A phenylalanine sits on one helix of the DUF1476 domain-containing protein from Alphaproteobacteria, its oily ring flanked by charged neighbours. This protein is our target, and the design facing it is a helical minibinder of 88 residues.

Target sequence: MSSFEKREEGFEKKFALDEEQRFKAFARRNKLLGLWAAEKLGLSGDGAAAYAKDVVTADFEESGDGDVLRKVTRDLADKGVSEQDIRVKMDELMAEAAAQVKAGT

Starting binder: MDLEELRRRIKELLGRLAHASPEEAVRLMGEIMAYIREFKRIAEARGAGEEELRKLRELREEKKSVLEEAAGRDIDAFLAAVDRRRGR

Folding the sequences together gives this model.
């Protein structure tokens, strides 16, 4: 069992999300990640929004295949951001996304 | 529910997802993800062999493919449904 899977399980217990909320939380986490990465890419306004949409559509939820991580890592390859930095950010944003979804219900 | 029944139920929900409205797609994805988690849990508890792991991978790939097509018909409406607060 990877440490990523262990952290995901802990967030589920902490936030007590139902099935629909869990899906929304994953999608929101990917939107937040896309906005963060867009800043690193120097995008703003409509460009940042378009990039965030691309990240969300790369994988609508955190899955086992890592398509979002692979896309963002590739896109930030020359911006001084490592894959590990992105994994850490995804964990941080997962907690924030879960809190936002729970607050909105 | 056993693994074959879970797989059958997931496939049924994926069929509905292919034609779902944005709001229904968000709800169906919640159910599909929950059933896939249960499939994984039971398979792991039984010491899943290569066949069960392959079936799990296929379900996750099919889920991704169906959702990408369904959401792609009107991606802005789908994303709005993802962000929508519960009924007001």
């Amino acid at each position: 069992m990877s440490s990523f899977e262990k952290r995901e399980e802990g967030f589920e217990k902490k936030f007590a999300l139902d099935e629909e909320q869990r899906f929304k939380a994953f999608a929101r986490r990917n939107k937040l990640l896309g906005l963060w990465a867009a800043e690193k890419l120097g995008l703003s306004g409509d460009g940042a929004a378009a990039y965030a949409k691309d990240v969300v559509t790369a994988d609508f939820e955190e899955s086992g295949d890592g398509d979002v991580l692979r896309k963002v890592t590739r896109d930030l390859a020359d911006k001084g951001v490592s894959e590990q930095d992105i994994r850490v950010k995804m964990d941080e944003l997962m907690a924030e996304a879960a809190a936002q979804v729970k607050a909105g219900t | 529910m056993d693994l074959e029944e879970l797989r059958r139920r997931i496939k049924e929900l994926l069929g509905r997802l292919a034609h779902a409205s944005p709001e229904e797609a968000v709800r169906l994805m919640g159910e599909i993800m929950a059933y896939i988690r249960e499939f994984k849990r039971i398979a792991e508890a039984r010491g899943a062999g290569e066949e069960e792991l392959r079936k799990l991978r296929e379900l996750r790939e099919e889920k991704k493919s169906v959702l990408e097509e369904a959401a792609g018909r009107d991606i802005d409406a789908f994303l709005a449904a993802v962000d929508r607060r519960r009924g007001r």

That ring is the target's Phe23, and at the outset the binder's Val26, Met29, Met33 and Phe78 gather around it. Binder Leu67 rests against the target's Phe60. Salt bridges link binder Lys63 and Lys64 to target Glu61 and Asp67, binder Asp76 to target Lys53, and binder Asp83 to target Arg28 and Lys31.

Every structure and outcome here is a computed prediction, untested by experiment. Each candidate is built from and compared with the parent, meaning the best design so far.

Q: In which direction does p.Gly30Ala push predicted binding?

A: Downward, so the starting design remains the parent. Gly30, on the binder's second helix, just grazes the target's Glu19, Glu20 and Phe23. Alanine presses against Glu19 and Phe23, but other contacts disappear, including binder Val26 with target Glu20 and binder Lys64 with target Asp67. The added methyl group may be wedging the helices apart.

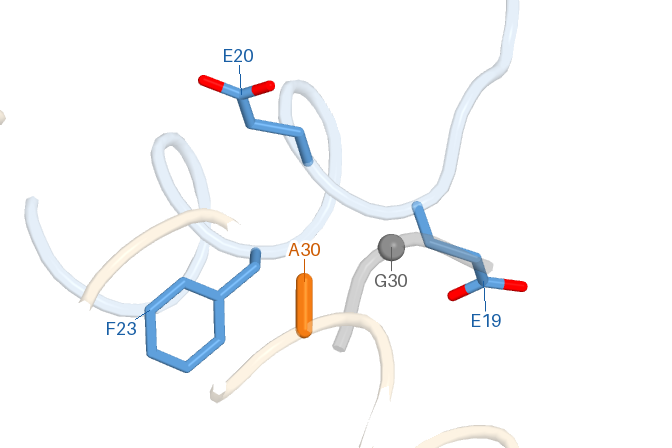
The p.Gly30Ala change, with the old residue in gray, the new side chain in orange and the target's Glu19, Glu20 and Phe23 in blue. Here and below, any dashes link polar atoms that lie close in one sampled model; the text follows the consensus of the predictions, so the two can differ.

Q: Would p.Leu67Met hurt the binder's modelled grip on the target?

A: No, binding is predicted to hold steady. Leucine on the third helix lies against the target's Phe60, and the more flexible methionine reaches Phe23 as well. Gains and losses elsewhere appear to balance out, and the parent keeps leucine.

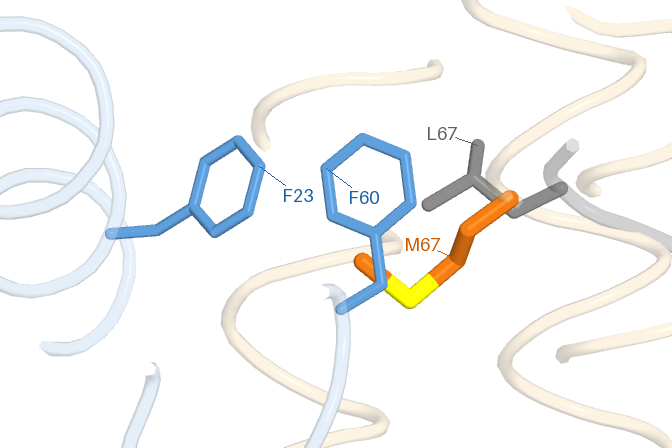
The p.Leu67Met change beside the target's Phe23 and Phe60.

Q: For p.Arg85Pro, what is the direction of any change in predicted binding?

A: Upward, and this candidate becomes the parent. In the binder's tail, both residues lean on the target's Gly104. Farther away, binder Arg37 gains a salt bridge to target Glu12 and binder Leu79 meets target Thr57. Proline restricts the backbone and may steady the tail, though the local contact does not explain the gain.

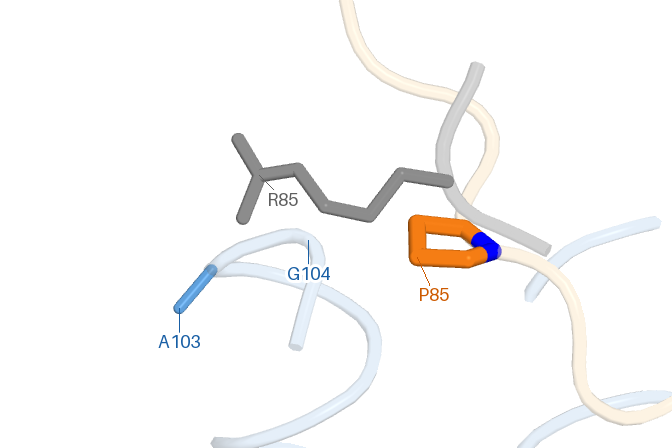
The p.Arg85Pro change near the target's Ala103 and Gly104.

Q: Which way does p.Asp83Pro + p.Arg84Met move computed binding?

A: Sharply downward, and the pair is dropped. Asp83, ending the binder's fourth helix, pairs with the target's Arg28 and Lys31, while binder Arg84 makes a backbone hydrogen bond to target Lys24. The candidate has no reliable bound arrangement. Proline removes the negative charge and could distort the helix end, but the effects of the two changes cannot be separated.

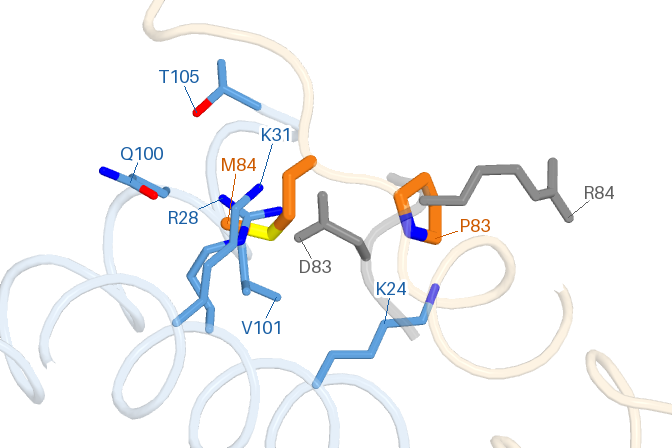
The p.Asp83Pro + p.Arg84Met candidate laid onto the parent's pose, with target residues including Lys24, Arg28 and Lys31.

Q: Would p.Gly15Arg weaken the predicted hold on the target?

A: No, it is expected to stay about the same. Neither residue makes lasting contact with the target from this spot on the first helix, which probably explains the indifference. The parent is unchanged.

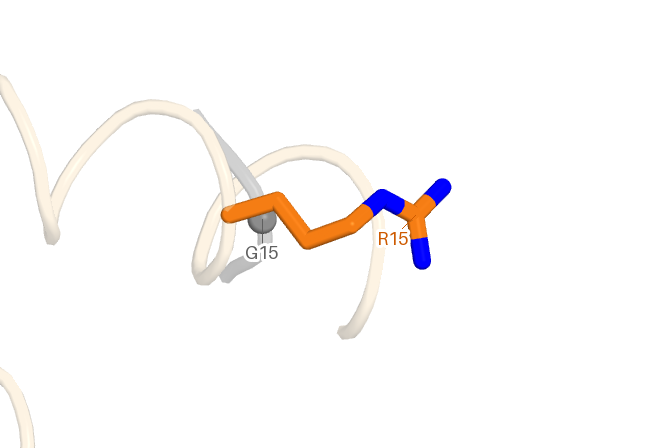
The p.Gly15Arg change, with no target residue near enough to draw.

Q: For p.Gly30Tyr, which way, if any, does modelled binding shift?

A: Downward, by a wide margin. The parent's glycine brushes the target's Glu19 and Glu20, whereas the tyrosine candidate cannot be placed with confidence. There is probably no room for an aromatic ring here, and glycine stays.

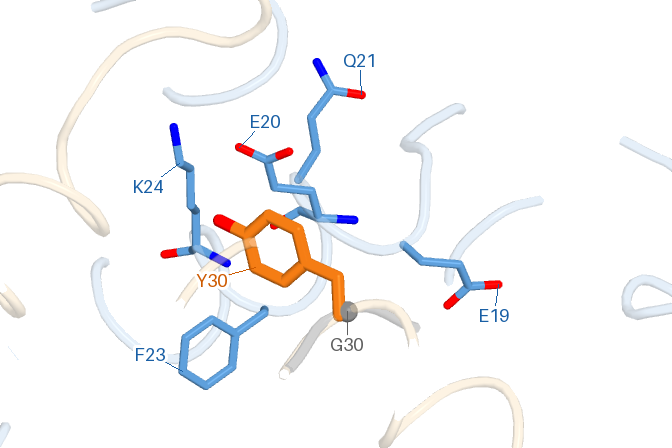
The p.Gly30Tyr candidate laid onto the parent's pose, by target residues including Glu19, Glu20 and Phe23.

Q: In which direction does p.Gly30Arg push predicted binding?

A: Steeply downward, so it is discarded. The target's Glu19 and Glu20, lightly touched by glycine, look like natural partners for a positive charge, yet no dependable complex emerges with arginine. Opposite charges presumably help only when the side chain fits.

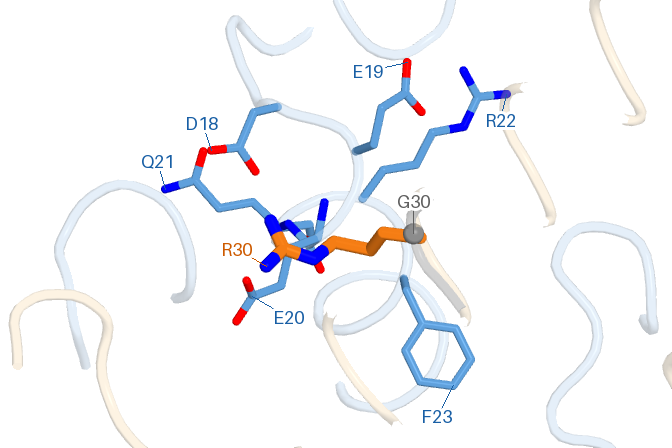
The p.Gly30Arg candidate laid onto the parent's pose, alongside the target's Asp18 through Phe23.

Q: Would p.Gly30Asn hurt the computed grip?

A: Yes, predicted binding weakens greatly, and the parent stands. Asparagine is modest in size and can form hydrogen bonds, but glycine's close approach to the target's Glu19 and Glu20 again gives way to an uncertain placement. Aromatic, charged and polar replacements all suffer, which points to a shortage of space.

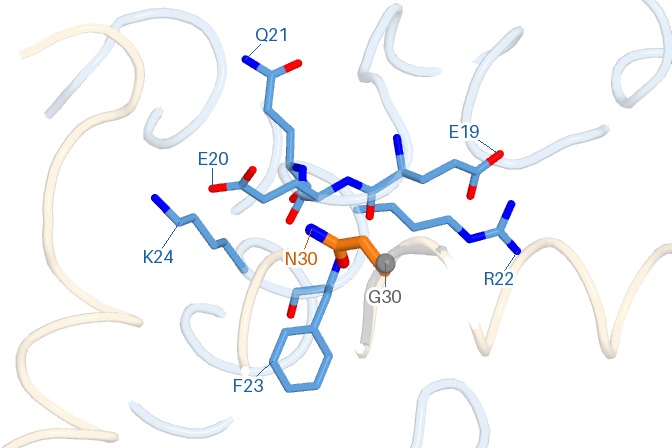
The p.Gly30Asn candidate laid onto the parent's pose, alongside the target's Glu19 through Lys24.

Q: For p.Lys63Tyr, what is the direction of any change in predicted binding?

A: Far downward, so lysine is retained. From the third helix it forms a salt bridge with the target's Glu61, while tyrosine only skims the target's Phe23 and Phe60. Binder Met33 also leaves target Phe23, and binder Leu79 leaves target Thr57 and Phe60. The cost seems to extend from the lost charge pair into the hydrophobic centre.

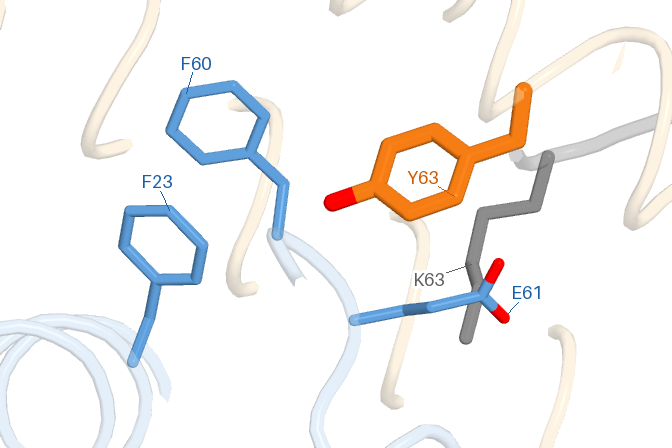
The p.Lys63Tyr change with the target's Phe23, Phe60 and Glu61.

Q: With Pro85 now in the parent, which way does p.Gly30Ala push modelled binding?

A: Strongly downward, and it is set aside. Alanine trades glycine's light touch on the target's Glu19 and Glu20 for packing against Phe23. Binder Val26 again loses target Glu20, and the salt bridges from binder Arg37 and Lys63 vanish. Even a methyl group appears to disturb the wider fit.

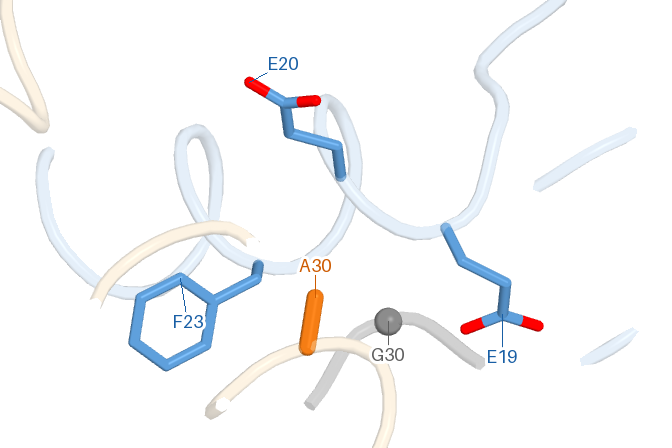
The p.Gly30Ala change facing the target's Glu19, Glu20 and Phe23.

Q: Would p.Lys64Gly + p.Ile75Gln loosen the predicted grip?

A: No, computed binding is roughly level. Glycine gives up the third helix's salt bridge to the target's Asp67, while glutamine on the fourth helix rests on target Thr57, as isoleucine does. That bridge may be dispensable, or one change may offset the other. Neither is carried forward.

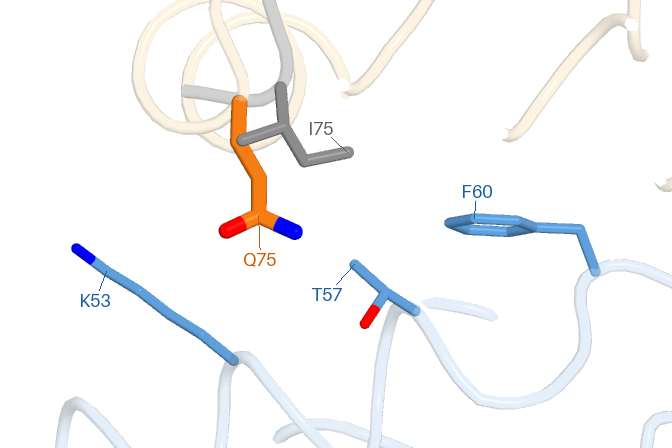
The p.Ile75Gln change near the target's Lys53, Thr57 and Phe60.

Q: For p.Ile75Met, which way, if any, does computed binding move?

A: Downward, so isoleucine stays. Methionine keeps the contact with the target's Thr57 and extends to Lys53, but binder Val26 parts from target Glu20 and binder Lys64 from target Asp67. Extra reach here may come at the expense of the fit elsewhere.

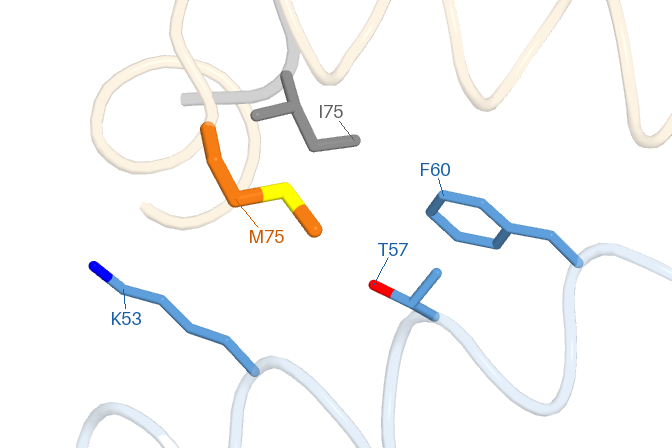
The p.Ile75Met change beside the target's Lys53, Thr57 and Phe60.

Q: In which direction does p.Ile36Glu + p.Arg60Glu push predicted binding?

A: Upward, and both changes join the parent. Ile36 on the binder's second helix has no stable target contact, Arg60 on its third only grazes the target's Glu61, and neither glutamate holds on to the target. Nearby, binder Met29 picks up target Glu61, binder Met33 shifts from target Glu62 to Glu19, and binder Ala34 from target Glu19 to Phe15. The benefit looks indirect and cannot be assigned to either change alone.

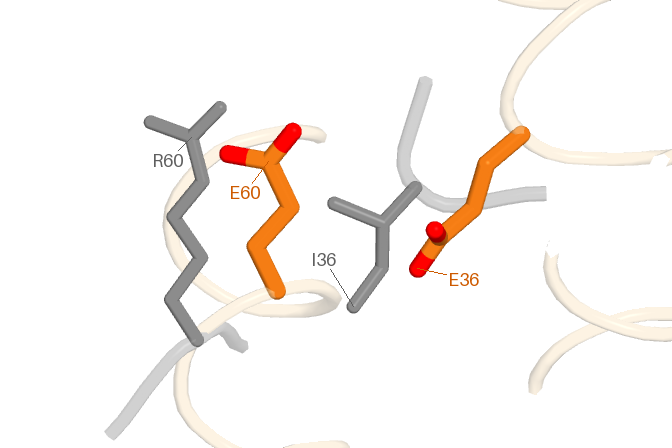
The p.Ile36Glu + p.Arg60Glu changes, with no target residue close enough to show.

Q: Would p.Ala34Arg hurt the binder's modelled hold?

A: No, binding is predicted to hold steady. Alanine on the second helix nestles against the target's Phe15 and Ala16, whereas arginine lies along target Glu19 without forming a salt bridge. It looks like an even trade, and the parent keeps alanine.

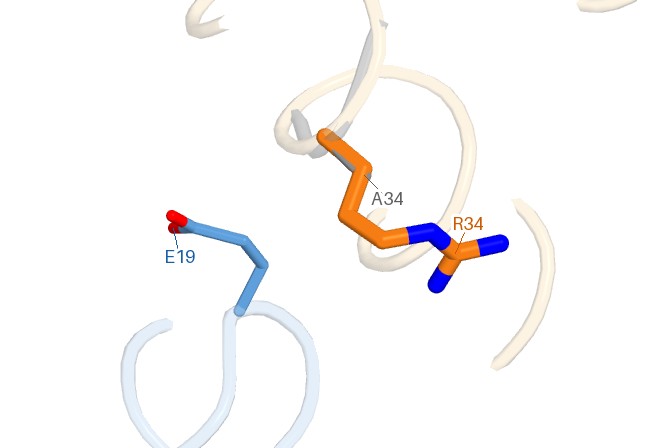
The p.Ala34Arg change by the target's Glu19, with the parent laid onto the candidate's pose.

Q: For p.Glu68Lys, what is the direction of any change in computed binding?

A: Downward, so the change is left behind. Glutamate on the third helix has no persistent target partner, and lysine merely brushes the target's Phe60. Binder Met29 loses target Glu61, and binder Ala34 loses target Ala16. Reversing the charge may upset the local electrostatics, but the contacts give no clear cause.

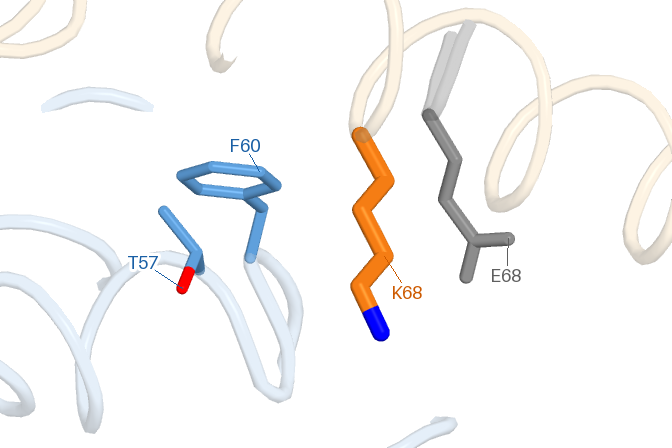
The p.Glu68Lys change near the target's Thr57 and Phe60.

Q: Where does p.Glu31Trp push predicted binding?

A: Nowhere; it stays about where it is, as does the parent. Glutamate on the second helix scarcely reaches the target's Ala16, while tryptophan spreads across Glu12, Lys13 and Ala16. Covering this largely charged patch of the target with a big ring apparently earns little.

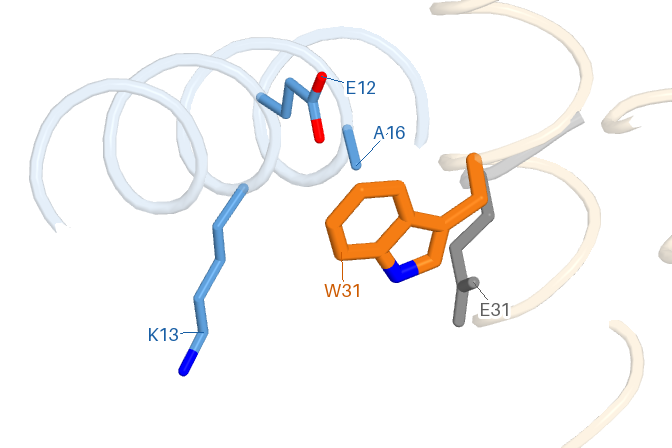
The p.Glu31Trp change with the target's Glu12, Lys13 and Ala16.

Q: Would p.Lys64Leu hurt the computed grip?

A: Yes, binding is expected to weaken, and lysine remains. Its salt bridge to the target's Asp67 gives way to glancing contacts with target Asp59, Phe60 and Gly64, and binder Ala34 slips off target Phe15 and Ala16. The earlier candidate with glycine here loses the same bridge at no net cost, so leucine's greasy bulk beside an acidic stretch may be part of the problem.

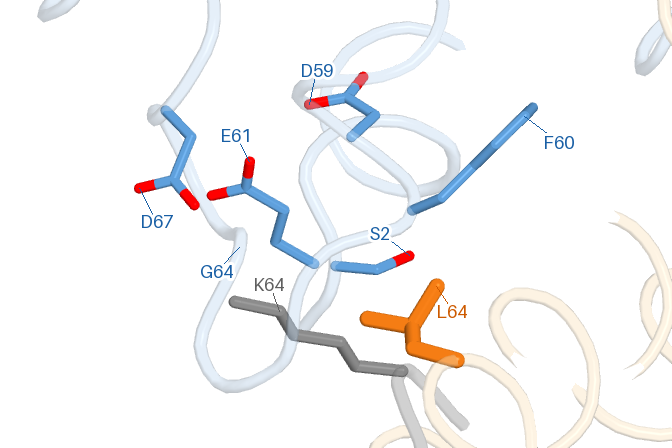
The p.Lys64Leu change among target residues including Asp59, Phe60, Gly64 and Asp67.

Q: For p.Ile42Val, which way, if any, does modelled binding shift?

A: Neither way, and the change is not kept. Neither side chain engages the target from this position on the second helix, so trimming a carbon seems to go unnoticed at the interface.

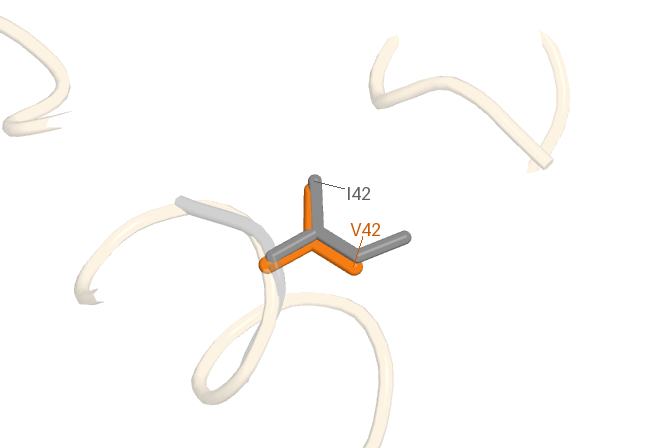
The p.Ile42Val change, with no target residue within drawing distance.

Q: In which direction does p.Ile75Arg push predicted binding?

A: Upward, making this candidate the parent. Isoleucine touches the target's Thr57 and Phe60, while arginine lies along Lys53 and Thr57 and forms a salt bridge with target Asp54. Elsewhere, binder Tyr35, Ala81 and Val82 gain contacts with target Glu12, Lys24 and Phe23, respectively. Methionine, on an earlier parent, also reaches Lys53 and Thr57 yet loses ground, so the charged tip is the likely difference.

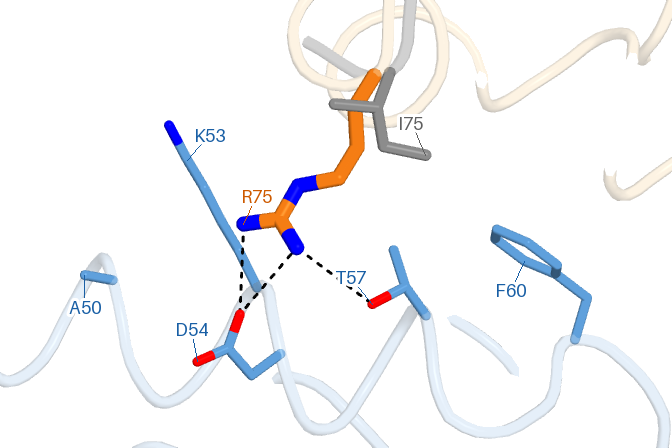
The p.Ile75Arg change with the target's Ala50, Lys53, Asp54, Thr57 and Phe60.

The best design overall carries p.Ile36Glu + p.Arg60Glu + p.Ile75Arg + p.Arg85Pro. Its interface is modelled with confidence, and it is predicted to bind far better than the starting design.

Final binder: MDLEELRRRIKELLGRLAHASPEEAVRLMGEIMAYEREFKRIAEARGAGEEELRKLRELEEEKKSVLEEAAGRDRDAFLAAVDRPRGR

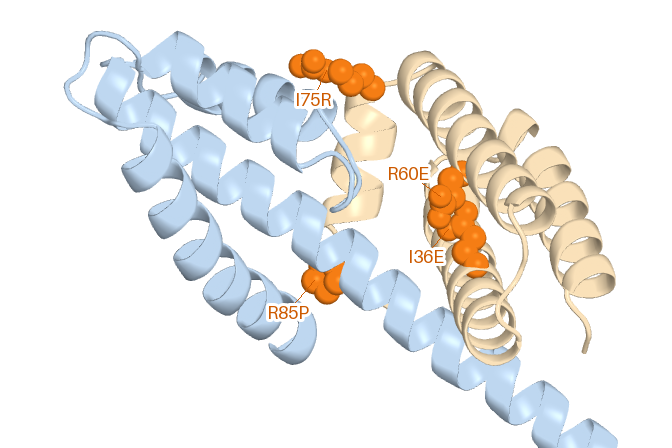
The whole final complex, with the target in pale blue, the binder in pale orange and the side chains that differ from the start as orange spheres.

So what does this target want? The predictions favor a hydrophobic centre around its Phe23 and Phe60, supplied by the binder's Val26, Met29, Met33, Leu67, Phe78, Leu79 and Val82, with methionine also acceptable at 67. They favor glycine at binder position 30, where the helices seem to pass too closely for any side chain tried.

Around that centre, the models favor matched charges: binder Lys63 with target Glu61, binder Arg75 with target Asp54, and binder Asp83 with target Arg28 and Lys31, although Asp83 is only ever changed together with its neighbour. Binder Lys64 is a reasonable partner for target Asp67, on mixed evidence, and binder Asp76 pairs with target Lys53 but is never varied. Proline at binder position 85 and the glutamate pair at 36 and 60 also improve predicted binding, probably indirectly.

On the binder, the predictions argue against filling position 30, putting tyrosine at 63 or leucine at 64, reversing the charge at 68, using methionine at 75, or combining proline at 83 with methionine at 84. Extra contact alone, as with tryptophan at 31, brings no expected gain. They favor a side chain that has room to fit, suits the chemistry opposite it and leaves the packing around the target's Phe23 and Phe60 in place.